# Reading a nanobody interface with an acyl-CoA thioesterase

The target is an acyl-CoA thioesterase from Pseudomonadota, and the binder is a 120-residue nanobody. Everything said here about structure and binding comes from computational prediction, with nothing measured.

Target sequence: MDAYGHLNNTLYFRFFEQARVEWIEQLGFPVRSEAESGPVIIHADCTFLIPVNYPATAEVRLYAGRPGRSSLMTWYELYVEGDERMYASGSAKVVWMHVETGKSAPLPDSVRALFPD

Starting nanobody: DVQLVESGGGLVQAGGSLGLSCAASGTDKYGFMMGWYRQAPGKQREMVATSRPNREPNYADSAKGRFTISRDNAKNTVYLQMNSLKPEDTAVYYCNYRVFVFRGKDYDYWGQGTQVTVSS

Here is the predicted structure of the unmutated complex.
Amino acid sequence: MDAYGHLNNTLYFRFFEQARVEWIEQLGFPVRSEAESGPVIIHADCTFLIPVNYPATAEVRLYAGRPGRSSLMTWYELYVEGDERMYASGSAKVVWMHVETGKSAPLPDSVRALFPD
Amino acid sequence: DVQLVESGGGLVQAGGSLGLSCAASGTDKYGFMMGWYRQAPGKQREMVATSRPNREPNYADSAKGRFTISRDNAKNTVYLQMNSLKPEDTAVYYCNYRVFVFRGKDYDYWGQGTQVTVSS
């Protein structure tokens, strides 16, 4: 929260991260520690359209874009409960990396199966 | 913006088969789950089959053993193969594309629907 009672700009990325983690869990993949590879963010952006005033319940719609061999674009739209206006939009490029080596790893098969070639 | 176009509906005799397809466009962004729902006259819309990655398809009891959902990820298309059709399967069939929503209900996109009519 900034000095004016609005959602702090860095907290948007926190909401996007939480959405992404929960989405990956719903896909049936271990989050962060149980697999030999896991998702790492290498780029993220956010466009702030309408300031979020407290109190508010934020809802994040998560979309996935076309995959590469080891990467996936994700997109986010932030809404406030009870309001149909989009408050923020953003994206993040996710790369699967081997936990031990830090080198890129291929996308999990079930993630790739969501998308065309 | 996701747009869904169903096709394959029509009139078929009881015991017959029909294949539905649903192509999703607006292709830069993809949802998490796709499925088929149906609405018979005077009834609520009900799930028929859903497909999620890394999970077995989920079927309504009335569809199990007769209907098969499948996906062609290259075409961003979901299919419903309906066998052993009964008059009670008569309904408008809707394609569904569900977007994951953190801290809210998942957001649904719907197609316009395709009529399936099964005659006795």

Numbering runs sequentially along each chain, without an antibody scheme. Of the nanobody's three binding loops, CDR3 lies along a target strand: F100 and F102 form backbone hydrogen bonds with target L62 and V60, while their rings rest against the helix carrying A19 and E22. In CDR1, Y30 and F32 contact target F115 and W23, respectively. In CDR2, R52 and R55 hydrogen-bond to the backbone of target Q26.

Each mutant is made from, and compared with, the best design so far. Replacements always refer to the nanobody.

## 1. R52N/N54T/F100L

In the presence of R52N/N54T/F100L, predicted binding appears greatly diminished. Originally, R52 bonds to target Q26, N54 touches target S110, and F100 lies against target A19, E22, W23 and Q26. Leucine may cover that helix less well, but the mutant cannot be placed reliably and no replacement is isolated.

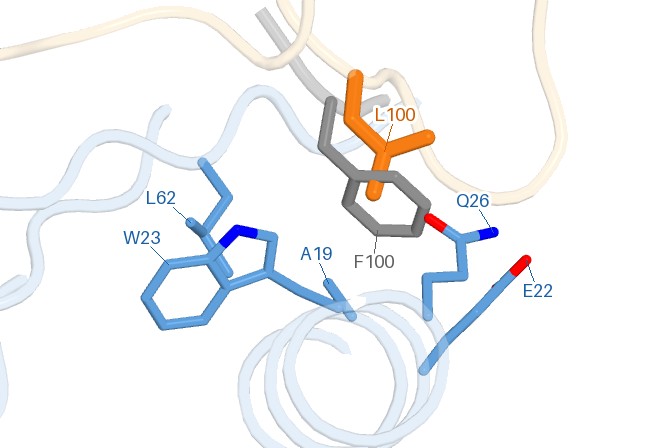
F100L beside target A19, E22, W23, Q26 and L62, with the old side chain gray, the new one orange and target residues blue. These views use one predicted model apiece and draw its polar contacts as dashes; the text goes by what most predictions agree on, which may be fewer bonds.

## 2. R52D/R55S/V101I

Computed affinity following R52D/R55S/V101I turns out much lower. Both CDR2 arginines reach the backbone of target Q26, and V101 rests on target R61. The shorter aspartate and serine probably cannot preserve that reach, though the new contacts are uncertain.

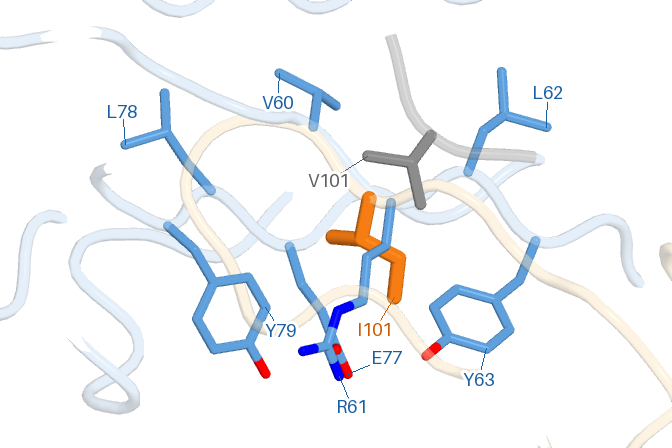
V101I near target V60, R61 and L62, with the mutant laid onto the earlier design's pose.

## 3. Y30M/R52L/V101Q

Think of Y30M/R52L/V101Q as a predicted downgrade to binding. It removes the ring lying on target G65, F115 and P116, the side chain bonding to target Q26, and the valine against target R61. Without a dependable pose, any of these could be responsible.

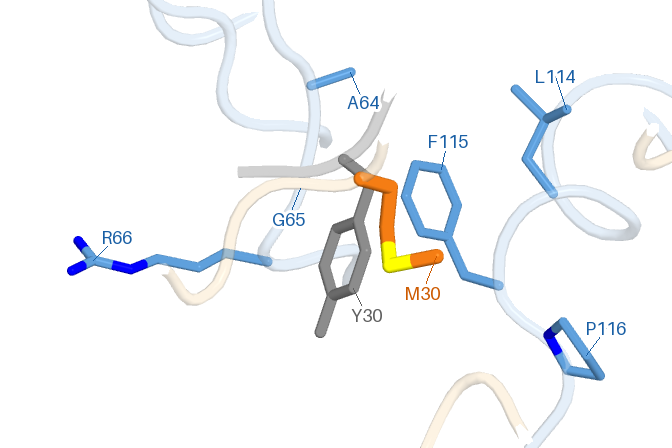
Y30M among target A64, G65, F115 and P116.

## 4. T27Y/R52N/R103Y

Predicted affinity for T27Y/R52N/R103Y goes down sharply, and its placement is unclear. Beforehand, T27 has no steady contact and R103 only grazes target F15 and T57 through E59. Losing R52's bond to target Q26 is a plausible cause, but R52 never changes alone.

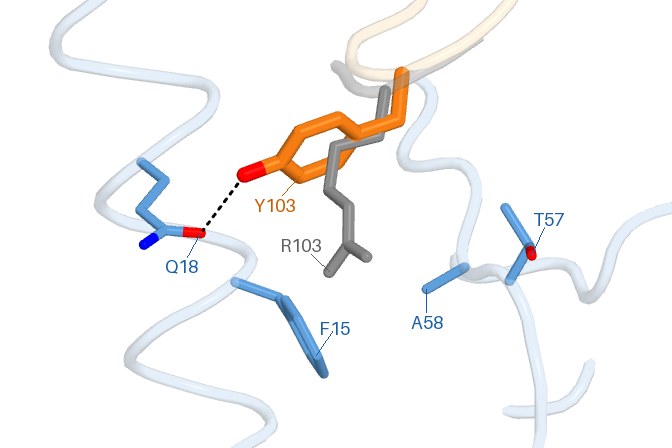
R103Y near target F15, Q18, T57 and A58.

## 5. Y107R

Between Y107R and the best design so far, the better predicted binder is the existing design. Y107, in CDR3, packs against target R61. An aromatic face suits arginine's flat, positive end, whereas another arginine could repel it. This is an inference, since the mutant's pose is unresolved.

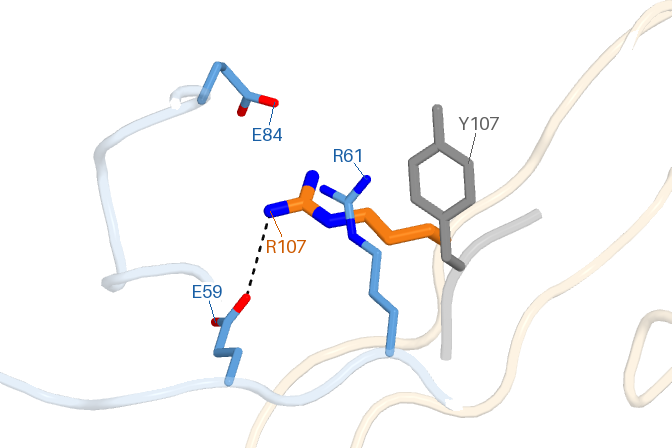
Y107R near target E59, R61 and E84.

## 6. Y109R

Once Y109R is introduced, the nanobody becomes a weaker predicted binder, with no trustworthy pose. Y109, at the end of CDR3, hydrogen-bonds to target Y63. Arginine can also donate hydrogen bonds, so tyrosine's shape or neutrality may matter.

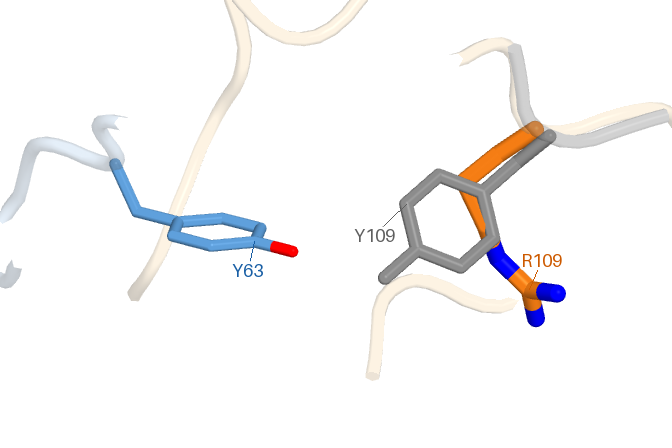
Y109R beside target Y63.

## 7. F102Y/R103Y/G104Y

With F102Y/R103Y/G104Y, modelled binding appears much diminished. F102 sits against target Q18, A19, E22 and V60, while R103 and G104 only brush the target near E59. Consecutive tyrosines might crowd or reshape the CDR3 tip, but no reliable structure shows how.

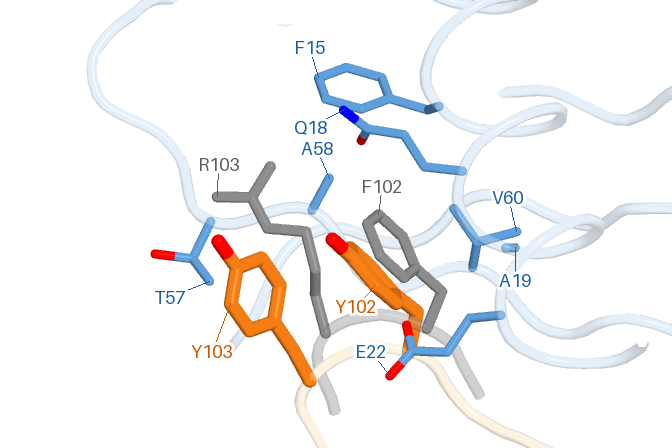
F102Y and R103Y near target F15, Q18, A19, E22 and V60.

## 8. Y109K

Expected affinity following Y109K turns out lower, and the pose is again uncertain. Like arginine, lysine puts a flexible, positive chain where a rigid ring presents a hydroxyl to target Y63. Together, these mutants suggest that the site prefers tyrosine to a cation.

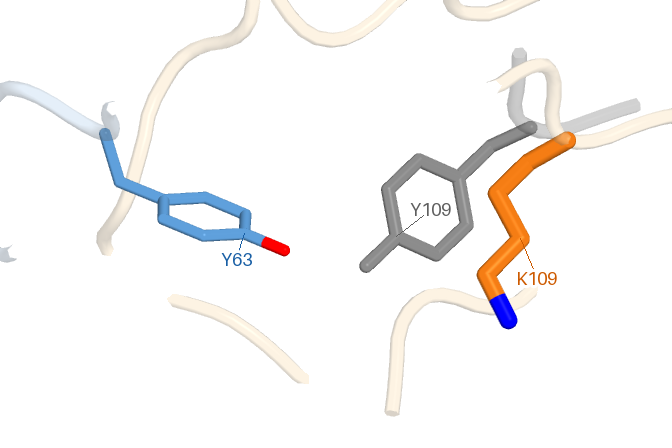
Y109K beside target Y63.

## 9. G104M

Think of G104M as a major downgrade to predicted binding. G104 hardly meets target E59, and the mutant has no dependable placement, so contacts do not explain the loss. Glycine permits backbone angles that other residues resist, which the CDR3 tip may need.

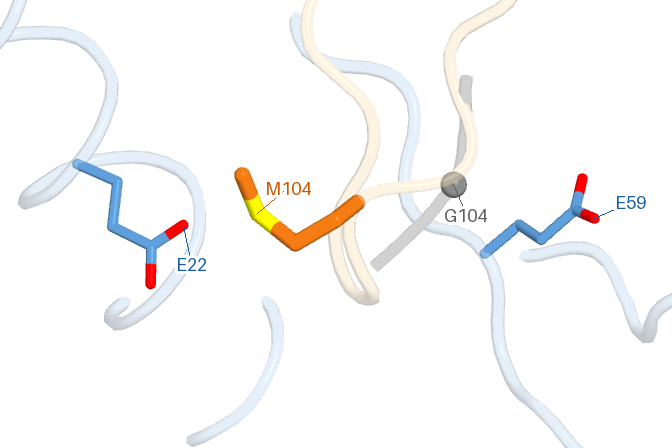
G104M near target E22 and E59.

## 10. M33V/F100W/F102Y

Predicted affinity for M33V/F100W/F102Y goes up, making it the best design so far. All three replacements carry forward.

W100 keeps phenylalanine's contacts, adds packing on target L62, and hydrogen-bonds to target Q26. Tryptophan's broader ring and NH group plausibly suit this partly polar site. Y102 retains its packing and adds a hydrogen bond to target Q18. Both keep their backbone bonds to the strand.

Position 33, in CDR1, has no steady target contact before or after. Elsewhere, Y30 gains packing on target R66, and framework N73 stops packing on target F115. No replacement can take sole credit, but F102Y evidently need not be harmful, despite mutant 7.

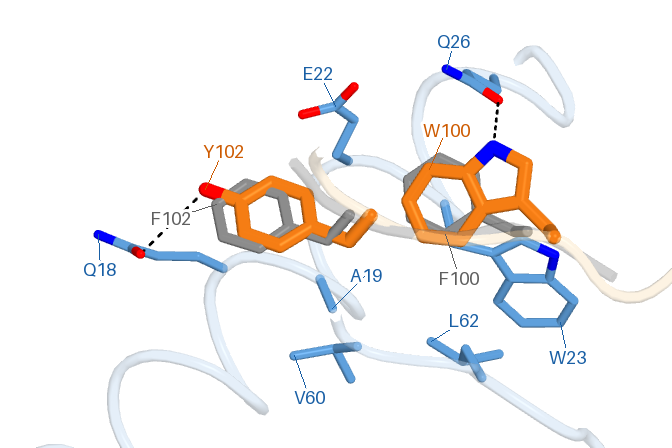
F100W and F102Y among target Q18, A19, E22, W23, Q26, V60 and L62.

## 11. Y107R

Comparing Y107R on this new background with the best design so far, the existing design is by far the better predicted binder. Y107 still rests on target R61, and replacing it again leaves the pose uncertain. The changes at 100 and 102 apparently cannot compensate.

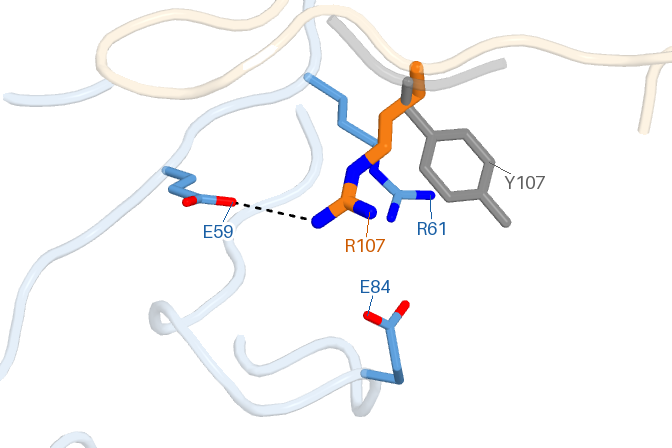
Y107R with target E59, R61 and E84.

## 12. P53I

Once P53I is introduced, the nanobody becomes a tighter predicted binder, and this replacement joins the best design so far. Both proline and isoleucine at this CDR2 position pack on target L114, a natural partner for a nonpolar side chain.

The contact changes lie elsewhere. F32 gains packing on target A64 and F115, and Y109 on target Y63, while Y102 loses its hydrogen bond to target Q18. Removing proline's backbone constraint may let the nanobody settle more snugly. The gain also suggests that the Q18 bond is dispensable.

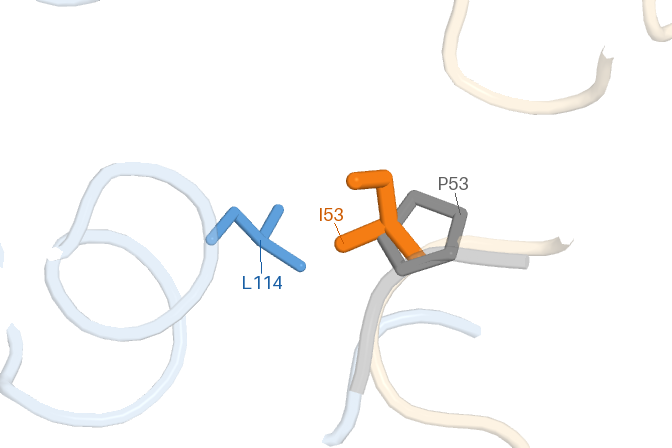
P53I beside target L114.

## 13. I53V/W100F/Y107R

In the presence of I53V/W100F/Y107R, computed binding appears severely diminished, with no clear pose. Valine offers target L114 less surface, and phenylalanine lacks a side-chain donor for target Q26. However, Y107R alone has already been costly, so the other replacements cannot be judged here.

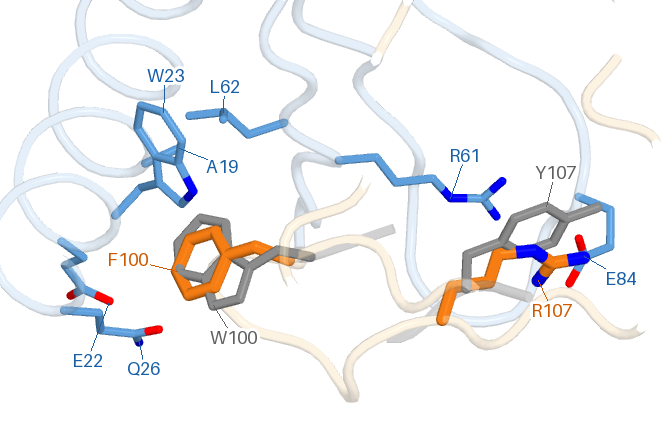
W100F and Y107R near target W23, Q26, R61 and L62.

## 14. Y107R

Modelled affinity following Y107R alone turns out far lower, even with I53 and W100 intact. The mutant again defies reliable placement. Losses on three backgrounds support a real role for the ring against target R61.

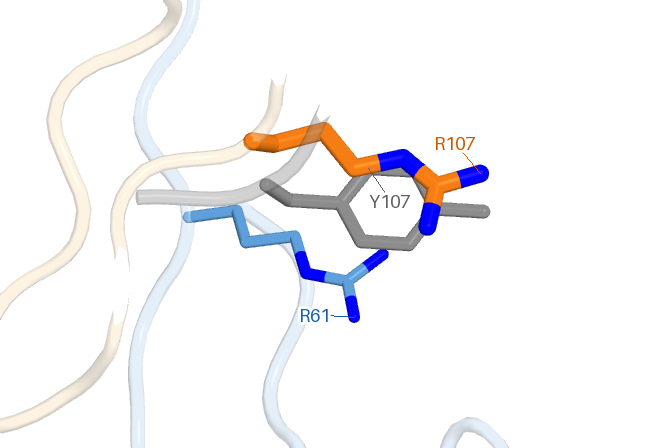
Y107R beside target R61.

## 15. F32S/V99A/G104R

Think of F32S/V99A/G104R as a steep predicted downgrade. F32 packs among target W23, A64, L114 and F115, and CDR3's V99 covers target R61 and Y63. Smaller side chains could leave gaps, but the new pose is uncertain, and losing the glycine near target E59 might suffice.

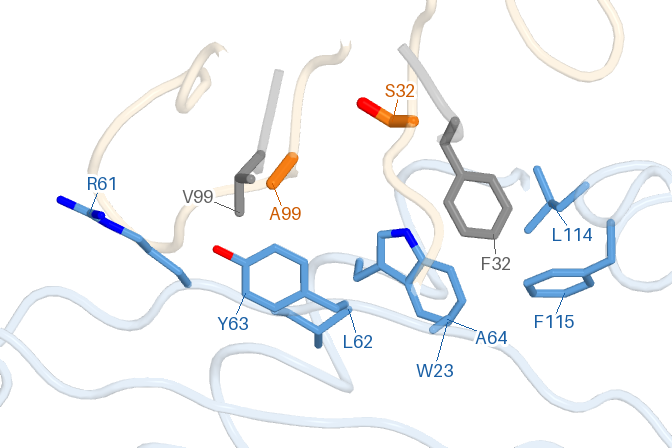
F32S and V99A near target W23, R61, Y63, A64, L114 and F115.

## 16. R103Y/G104P/Y107P

Predicted affinity for R103Y/G104P/Y107P goes down substantially. R103 and G104 only skim the target around E59, while Y107 supplies the ring against target R61. Besides removing that ring, the prolines could distort CDR3, although no firm pose confirms this.

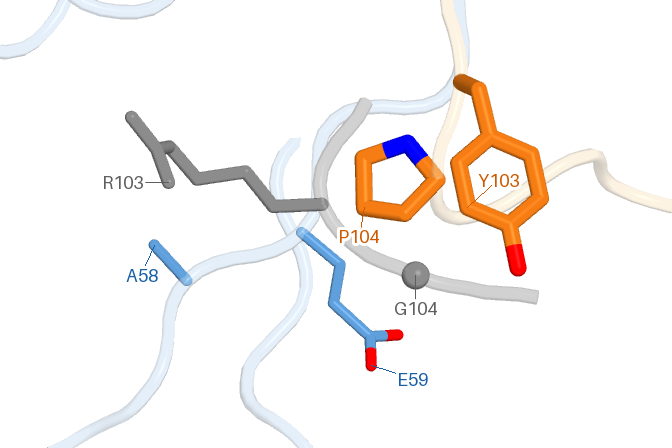
R103Y and G104P near target A58 and E59, with the mutant laid onto the earlier design's pose.

## 17. Y30N/G104H/Y107D

Between Y30N/G104H/Y107D and the best design so far, the much better predicted binder is the existing design. The mutant, whose placement is unresolved, gives up the glycine and the rings against target G65, F115 and R61. Aspartate could in principle pair with target R61, but it does not rescue this combination.

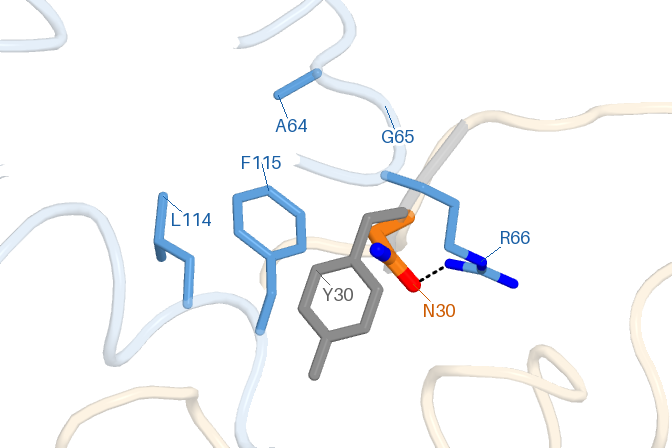
Y30N among target A64, G65, R66 and F115.

## 18. Y102W

Once Y102W is introduced, predicted binding is about the same, and Y102 stays. Tryptophan preserves the packing on target Q18, A19, E22 and V60 and the backbone bond to V60. It also reaches target F15 and hydrogen-bonds to E22. The site seems to accept different aromatics without rewarding extra contacts.

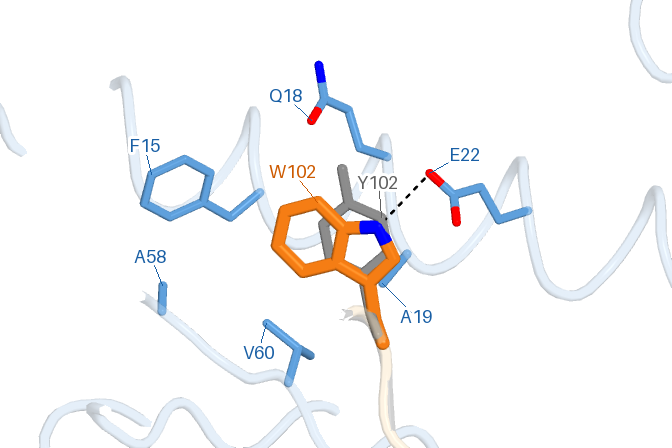
Y102W among target F15, Q18, A19, E22 and V60.

## 19. F32Q

With F32Q, predicted binding appears greatly diminished. Phenylalanine nestles among target W23, A64, L114 and F115, whereas glutamine only grazes target W23 and L27. Y109 also loses its packing on target Y63. Nanobody D28 gains packing and a salt bridge with target R66, but these apparently cannot offset putting a polar amide at a hydrophobic patch.

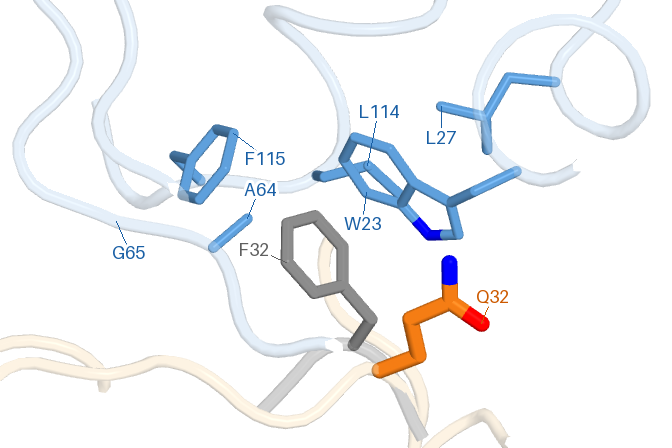
F32Q near target W23, L27, A64, L114 and F115.

## What this target wants

The overall best design is mutant 12, carrying M33V/P53I/F100W/F102Y. It has a confidently modelled interface and is predicted to bind far better than the start.

Final nanobody: DVQLVESGGGLVQAGGSLGLSCAASGTDKYGFVMGWYRQAPGKQREMVATSRINREPNYADSAKGRFTISRDNAKNTVYLQMNSLKPEDTAVYYCNYRVWVYRGKDYDYWGQGTQVTVSS

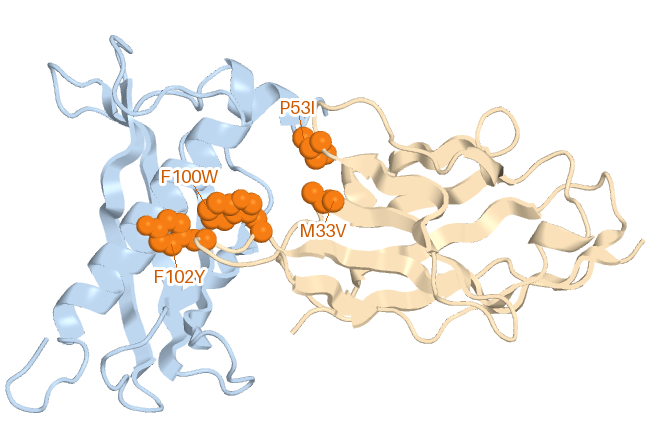
The whole final complex, with the target pale blue, the nanobody pale orange and side chains that differ from the start as orange spheres.

The predictions favor a CDR3 that pairs its backbone with target V60 and L62 and lays aromatic rings against the neighboring helix. Tryptophan at nanobody position 100 fits here, though its benefit is never isolated, and tyrosine or tryptophan serves at 102. They also favor Y107 against target R61, Y109 against target Y63, and glycine at 104.

Outside CDR3, the predictions favor hydrophobic packing around target W23, A64, L114 and F115, supplied by nanobody F32 and I53. Keeping Y30, R52, R55, V99 and V101 is prudent, but they change only in combinations, so that evidence is weaker.

Avoid arginine at 107, positive residues at 109, bulk at 104 and a polar side chain at 32. An added hydrogen bond or salt bridge does not by itself improve predicted binding, especially when it comes at the cost of aromatic packing.